Engineer: A lone tyrosine marks the site on our target, the bacterial small ribosomal subunit protein bS20, where a 75-residue minibinder is modeled against its helices.

The target sequence is: MPNHKSAIKRVRQNEKRRDNNRSNRSRLRTSIKKLRAALAGSNSAEESVTLLPETVSTIDKAVQKGVLHRNAAARYKSRLTTRVNQATAK

The starting binder is: PPEYVRAVRRVVRAFREGKLSPGETLGELLIIHFRYEPDAEEFARFVREELEKIGTSKAYLIARIIYLIVVEEAQ

Predicted complex (target, then binder):
Amino acid sequence: MPNHKSAIKRVRQNEKRRDNNRSNRSRLRTSIKKLRAALAGSNSAEESVTLLPETVSTIDKAVQKGVLHRNAAARYKSRLTTRVNQATAK
Amino acid sequence: PPEYVRAVRRVVRAFREGKLSPGETLGELLIIHFRYEPDAEEFARFVREELEKIGTSKAYLIARIIYLIVVEEAQ
Repeated sequence: MPNHKSAIKRVRQNEKRRDNNRSNRSRLRTSIKKLRAALAGSNSAEESVTLLPETVSTIDKAVQKGVLHRNAAARYKSRLTTRVNQATAK
Repeated sequence: PPEYVRAVRRVVRAFREGKLSPGETLGELLIIHFRYEPDAEEFARFVREELEKIGTSKAYLIARIIYLIVVEEAQ
């Protein structure tokens, strides 16, 4: 059974290297797929649109209170709007 | 535990109890991310774990949007 120990070691090394490469491509593909699935499904797309007014209001109120910097608020609102628009452009 | 953990748990509890709408919950979680500047992937994973305990479609949606916004901004 000595060959079993060597095979386990090679599998572990290959799995680590594959995980690194797959993680980079899988992360990008998963992000796009998750966004489309979350925003393109019949209920998910409508639910995403309904989040916008209250989320934007919460962010804007945080800026007014000095809890959130205006530049950070603009970034979050832009990213949110872009993701929702991508889903509703169908 | 890190302070953002307690803040996230408070927000998720308020959402579960109906004290925050889904949109308010999403906004509050982004404010926590800005305030404490946690590692983006650890933050998104913890937020997802807490929201998955609720198990509703709205909870899953909030968790996914958080990941897409904060992890992609961590470049």

Analyst: Every structure and binding outcome here is a computed prediction, not a measurement. Each step mutates the baseline, meaning the best binder so far. At the start, binder helix 2 lies across target T55, T58 and that tyrosine, Y76, while helix 4 reaches target L51, R79 and R83.

Engineer: The first step is G27D+L61H+I65V+E73Q. Binder L61 rests on target E47 and L51, binder E73 pairs with target R75, and the other two only graze the surface. Where does the variant stand against the baseline?

Analyst: Behind it in predicted binding, with no reliable pose. Putting polar groups beside hydrophobic target residues could hurt, as could removing a salt bridge, but no single mutation can be blamed.

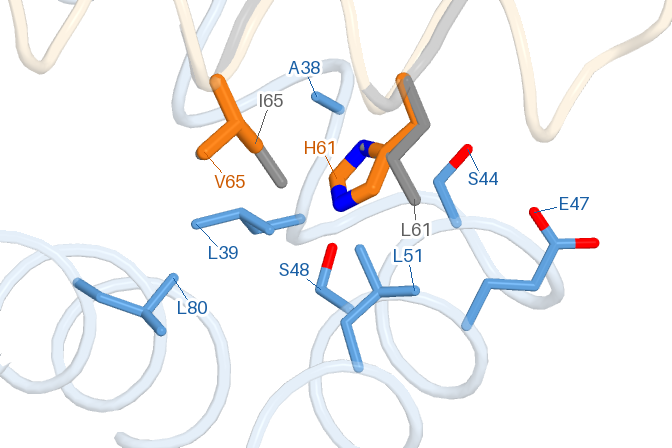
L61H+I65V overlaid on the earlier pose near target E47, L51 and L80, with old side chains gray, new ones orange and target residues blue. Each close-up shows one of several predicted models, with close polar atoms joined by dashes; the text follows the consensus of the predictions, so the two can differ.

Engineer: Binder I31, in helix 2, sits against target A62. Does I31Y leave affinity intact?

Analyst: No, predicted affinity drops, and the binder's placement becomes uncertain. The longer tyrosine, with its ring and hydroxyl, may not fit a spot that suits a compact hydrophobic side chain.

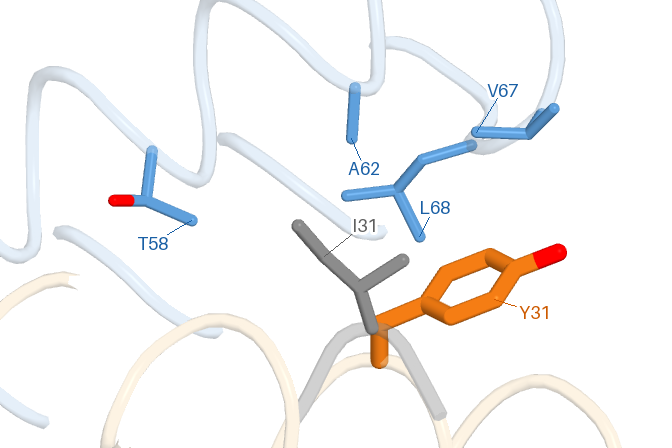
I31Y beside target T58, A62, V67 and L68.

Engineer: Binder G23, early in helix 2, makes a backbone hydrogen bond to target T55. True or false: G23V makes the binder weaker.

Analyst: True, it is predicted to be weaker, and no dependable pose emerges. Glycine probably lets the backbone approach closely, whereas a branched valine would hold the helices apart.

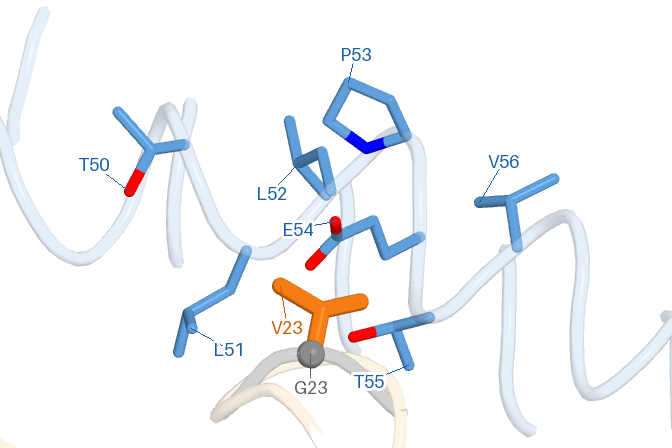
G23V overlaid on the earlier pose near target L51, E54 and T55.

Engineer: Binder L30, in the same helix, leans on target Y76. What's the binding outcome of L30F?

Analyst: A predicted improvement, and it joins the baseline. Binder F30 keeps the contact with target Y76, adds a backbone hydrogen bond to it, and reaches target T55. The ring likely fills the space between those target helices better. Meanwhile, binder I69 trades target Y76 for R83.

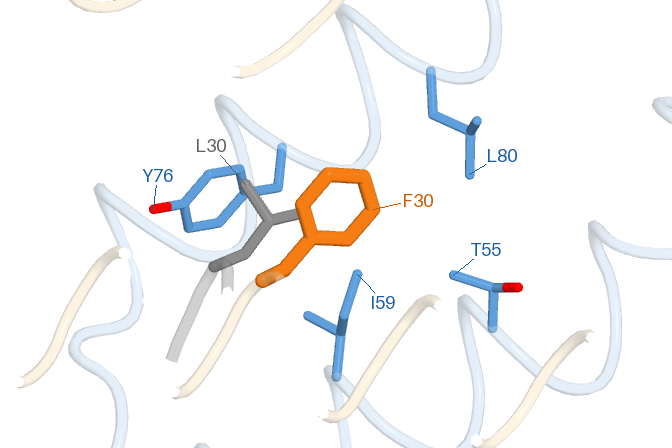
L30F among target T55, I59, Y76 and L80.

Engineer: Next is L26V+E28R+I65L+E73D. Binder L26 touches target T55 and L80, E28 meets target T58, I65 skims the surface, and E73 lies against target R79. Does this make a better binder?

Analyst: No, a far worse one in the prediction, without a trustworthy pose. Shortening binder L26 might leave a gap, and arginine might be unwelcome on this basic target, but the effects can't be separated.

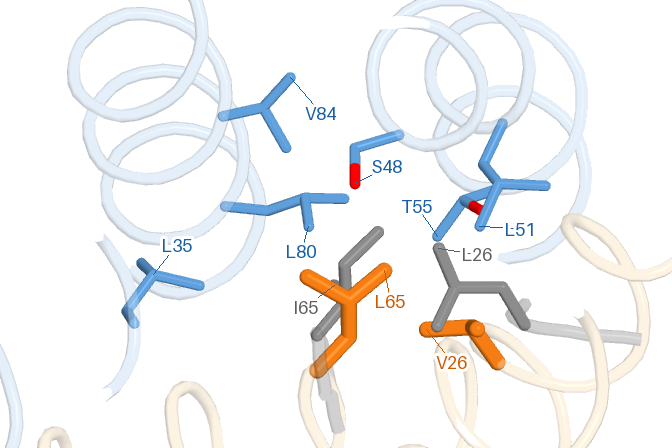
L26V+I65L near target L51, T55, L80 and V84.

Engineer: With binder E28 still against target T58, does E28W alone lose or gain affinity?

Analyst: It loses a great deal of predicted affinity. The pose is unresolved, so I can only infer that a broad, rigid indole is too bulky for this part of helix 2.

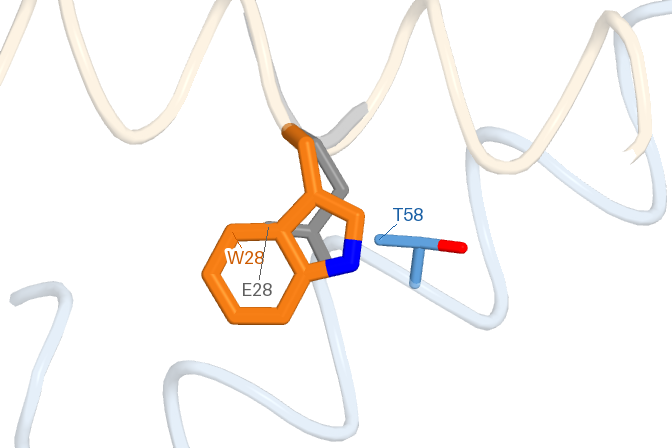
E28W overlaid on the earlier pose beside target T58.

Engineer: Binder Y67, in helix 4, contacts target L35. Where does Y67K stand relative to the baseline?

Analyst: Far behind in modeled binding, with no convincing placement. Lysine gives up an aromatic surface and brings positive charge toward an arginine-rich protein, and either could be costly.

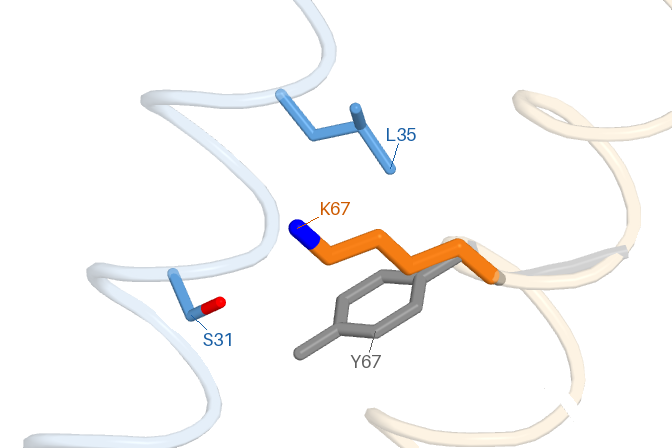
Y67K overlaid on the earlier pose near target S31 and L35.

Engineer: Its binder neighbor L68 lies against target R36. Does affinity survive L68Q unchanged?

Analyst: No, predicted affinity actually increases, so the mutation stays. The pose shifts, and binder Q68 rests on target R83 and hydrogen-bonds to it. An amide can accept a hydrogen bond from arginine, which leucine cannot. That may outweigh the contacts lost, including binder Y67 with target L35 and the salt bridge from binder E72 to target R83.

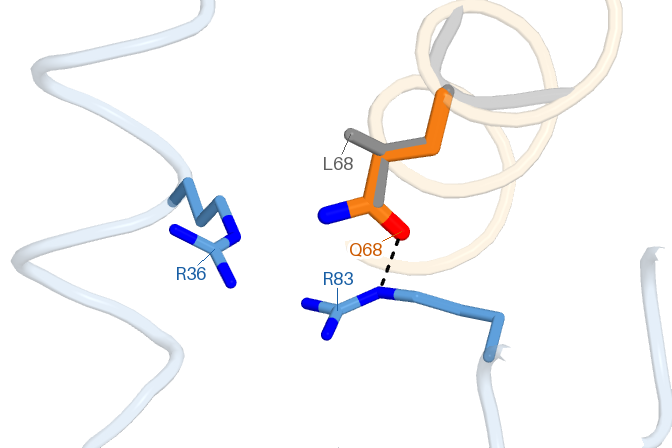
L68Q with target R36 and R83, the old binder overlaid on the new pose.

Engineer: Binder R64, a turn earlier in helix 4, sits close to another positive charge, target R83. True or false: R64M weakens binding.

Analyst: False, the binder is predicted to become stronger, and this is the new baseline. Binder M64 nestles among target I32, L35, R36 and L39, probably relieving repulsion while covering a hydrophobic patch. Binder Y60 and Y67 also pick up target A38 and L28 respectively, and binder R48 hydrogen-bonds to target S31.

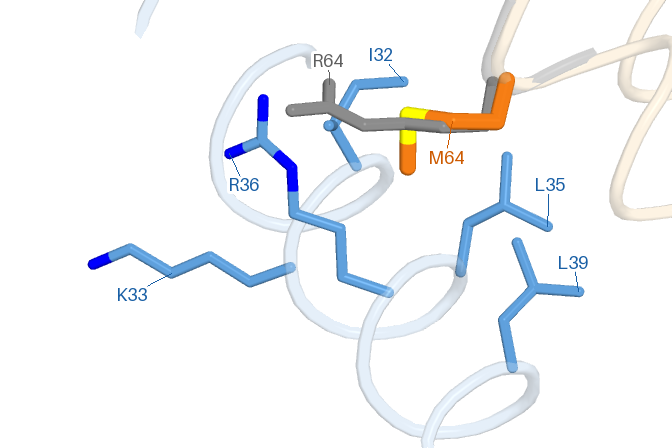
R64M among target I32, L35, R36 and L39.

Engineer: Binder E73, near the end of helix 4, now touches target R79 and forms a salt bridge with R83. What comes of E73D by itself?

Analyst: An improvement in computed binding, which carries forward. Binder D73 keeps both contacts and adds a backbone hydrogen bond to target R79, perhaps because the shorter acid lets the helix end settle closer. The same mutation was in an earlier losing combination, so a group's result need not apply to each member.

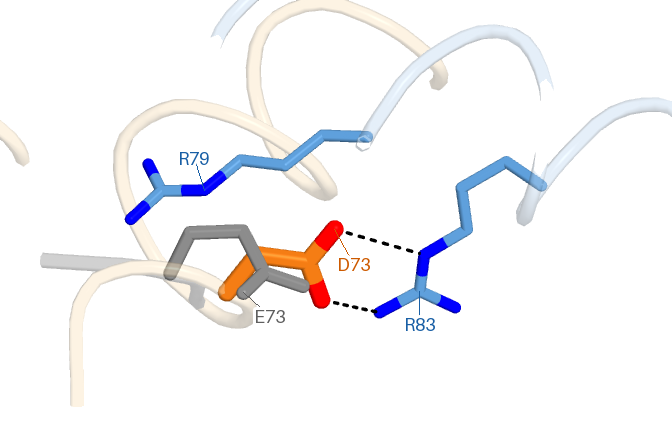
E73D beside target R79 and R83.

Engineer: Binder F30 spans target T55 and Y76. Does F30D make this a better binder?

Analyst: No, it is predicted to be much worse, and no clear pose remains. Aspartate probably leaves the ring's space empty and puts a charge where it has little access to water.

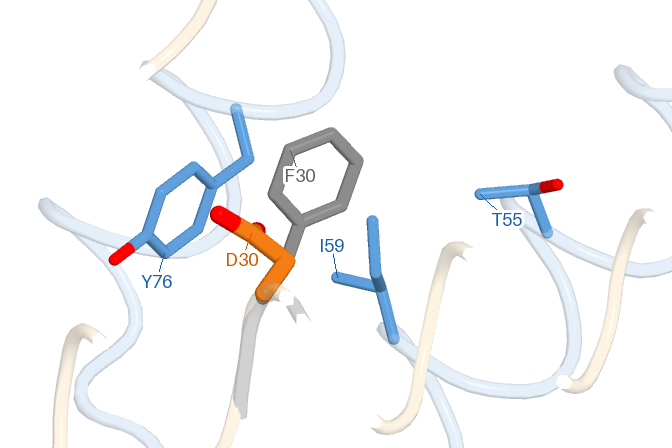
F30D overlaid on the earlier pose among target T55, I59 and Y76.

Engineer: Now take R45E+R48I+L61I+M64E. In binder helix 3, R45 has no steady partner and R48 contacts target S31 and L35. Binder L61 touches target E47, S48 and L51, while M64 covers target L35, R36 and L39. Is affinity lost or gained?

Analyst: Predicted affinity is gained, and all four enter the baseline. Binder E45 meets target R27 and L28 and hydrogen-bonds to S31. Binder I48 retains target L35, and I61 exchanges target L51 for S44. Binder E64 keeps the methionine's packing while forming salt bridges with target R36 and R83. Better charge matching is a plausible reason, though no mutation is isolated.

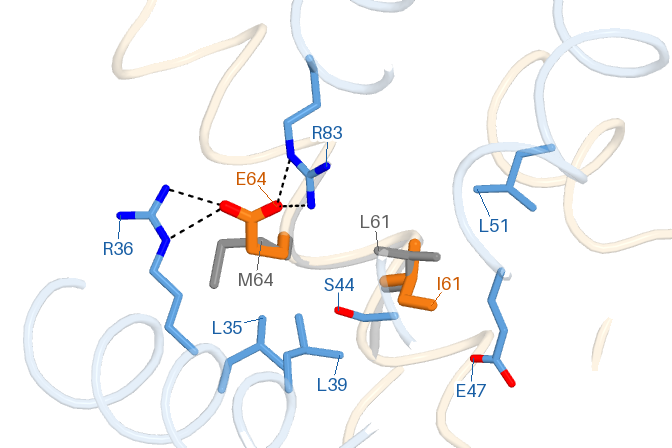
L61I+M64E near target L35, R36, S44, E47 and R83.

Engineer: Binder Y67 now lies across target L28, I32 and R36. Where does Y67R place against the baseline?

Analyst: Behind it in predicted binding. Of those packing partners, binder R67 keeps only target I32, and its charge sits near target R36. As with lysine, losing the ring and adding a cation seems a poor trade.

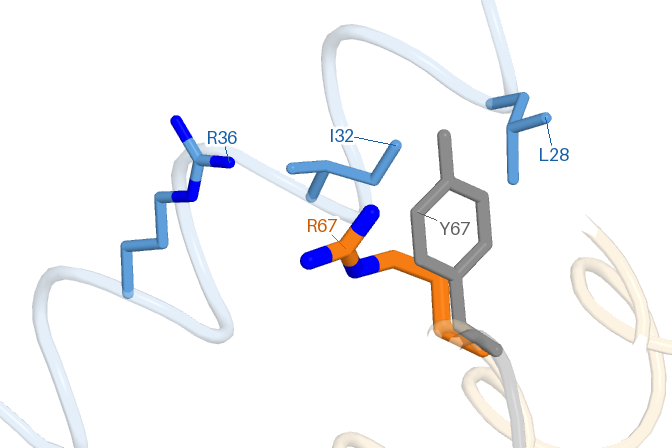
Y67R beside target L28, I32 and R36.

Engineer: Consider E24P+F34P+E52T+Y60A. Binder E24 is near the like-charged target E54, and F34 fits against target L68, H69, A72 and Y76. Binder E52 brushes target S31 and L35, and Y60 covers target L35, A38 and L39. Is affinity preserved?

Analyst: No, predicted affinity falls sharply, leaving no credible pose. Prolines may distort helix 2, and two aromatic contacts are removed at once, so the cause remains open.

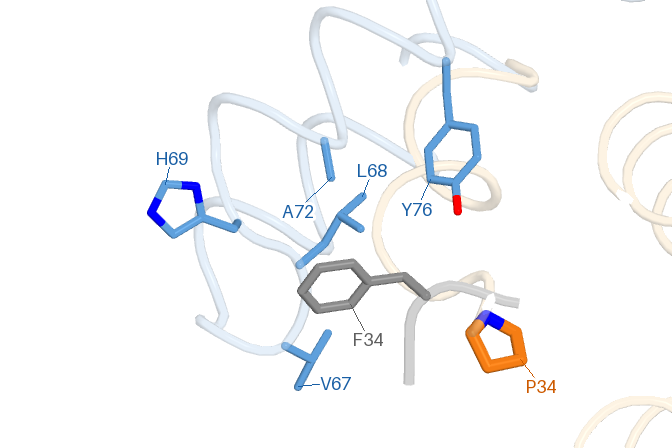
F34P overlaid on the earlier pose near target L68, H69, A72 and Y76.

Engineer: Binder G27 grazes target T55, T58 and I59, and F30 spans target T55 and Y76. Binder I65 touches target L80 and R83, and I69 touches target R79 and L80. True or false: G27A+F30L+I65L+I69V weakens binding.

Analyst: False; predicted binding barely shifts, and the baseline stays. Binder A27 meets target T55 and T58, L65 reaches target V84, and binder L30 and V69 both contact target Y76 and L80. This repacking may offset the loss of phenylalanine, which earlier does better than leucine as a single change.

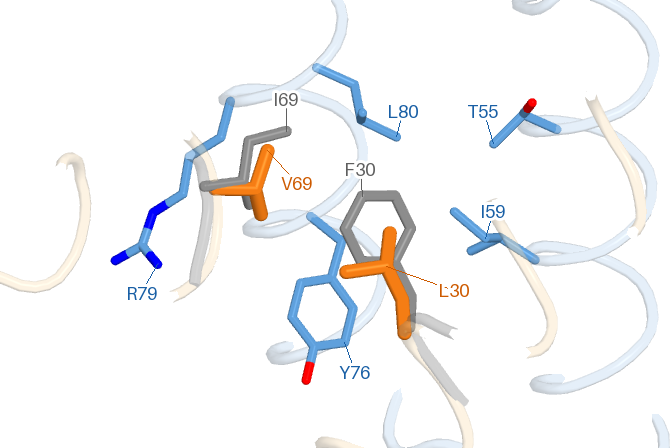
F30L+I69V among target T55, Y76, R79 and L80.

Engineer: Binder Y60, early in helix 4, covers target L35, A38 and L39. What's the outcome of Y60R?

Analyst: No meaningful shift in predicted binding, so tyrosine stays. Binder R60 touches the same residues, presumably using its long carbon stem in place of the ring. A positive charge is evidently tolerable at some positions.

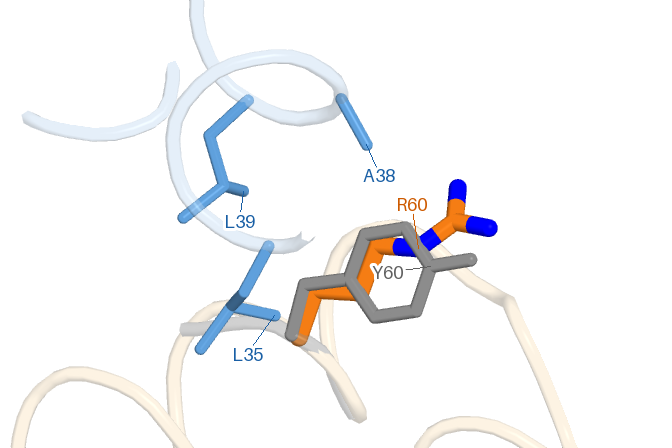
Y60R against target L35, A38 and L39.

Engineer: Back to binder E28, resting on target T58. Does E28M improve the binder?

Analyst: No, it is predicted to be about the same and isn't kept. Binder M28 hardly reaches target T58. The acid appears dispensable, which suggests that tryptophan's problem is its shape or size.

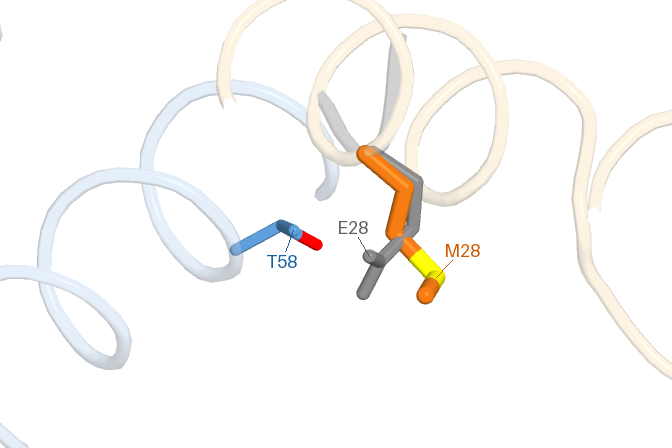
E28M beside target T58.

Engineer: Binder E45 contacts target R27 and L28 and hydrogen-bonds to S31. Does E45L lose or gain affinity?

Analyst: Neither, as modeled, so glutamate remains. Binder L45 gives up the hydrogen bond but lies against target N24, R27 and L28, while binder E49 pairs with target R27. Those contacts may compensate, or the bond may contribute little.

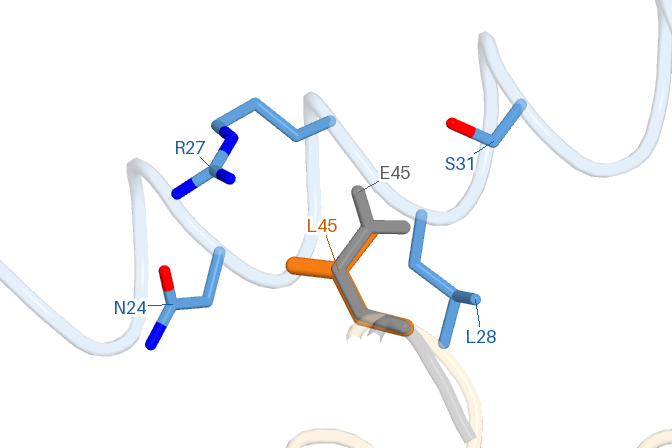
E45L near target N24, R27, L28 and S31.

Engineer: With binder Y60 still on target L35, A38 and L39, where does Y60F stand?

Analyst: Level with the baseline in predicted binding, and it isn't adopted. Binder F60 makes the same contacts, so the hydroxyl seems to add little.

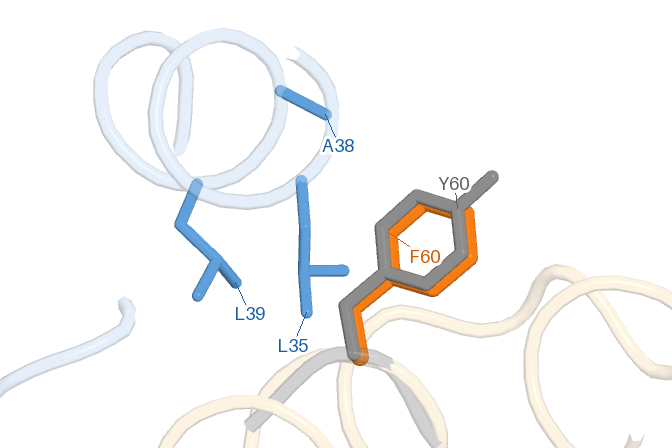
Y60F against target L35, A38 and L39.

Engineer: Which design comes out best overall?

Analyst: The one carrying L30F+R45E+R48I+L61I+R64E+L68Q+E73D relative to the start. It is predicted to bind far better than the starting binder, and its interface is modeled with confidence.

Its sequence is: PPEYVRAVRRVVRAFREGKLSPGETLGELFIIHFRYEPDAEEFAEFVIEELEKIGTSKAYIIAEIIYQIVVEDAQ

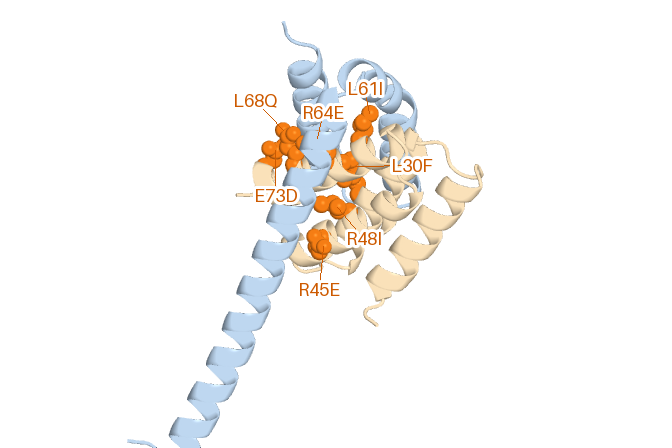
The whole final complex, with the target pale blue, the binder pale orange and side chains that differ from the start as orange spheres.

Engineer: So what does this target want from a binder?

Analyst: The predictions favor hydrophobic packing bordered by partners for the target's arginines. On binder helix 2, that means glycine at 23 against target T55, a compact isoleucine at 31, and phenylalanine at 30 against target Y76. Binder F34 shares that tyrosine, though its contribution is never isolated.

On binder helix 4, they favor tyrosine at 67 over target L28 and I32, glutamine at 68 for target R83, and a short acid at 73 beside target R79. Binder position 64 suits a neutral or acidic chain long enough to cover target L35 and L39, while hydrophobic residues at 65 and 69 cover target L80. Binder positions 45 and 60 allow more variety.

In the binder, the predictions argue against positive charge at 64 or 67, aspartate at 30, valine at 23, bulky rings at 28 or 31 and, less certainly, added prolines in helix 2.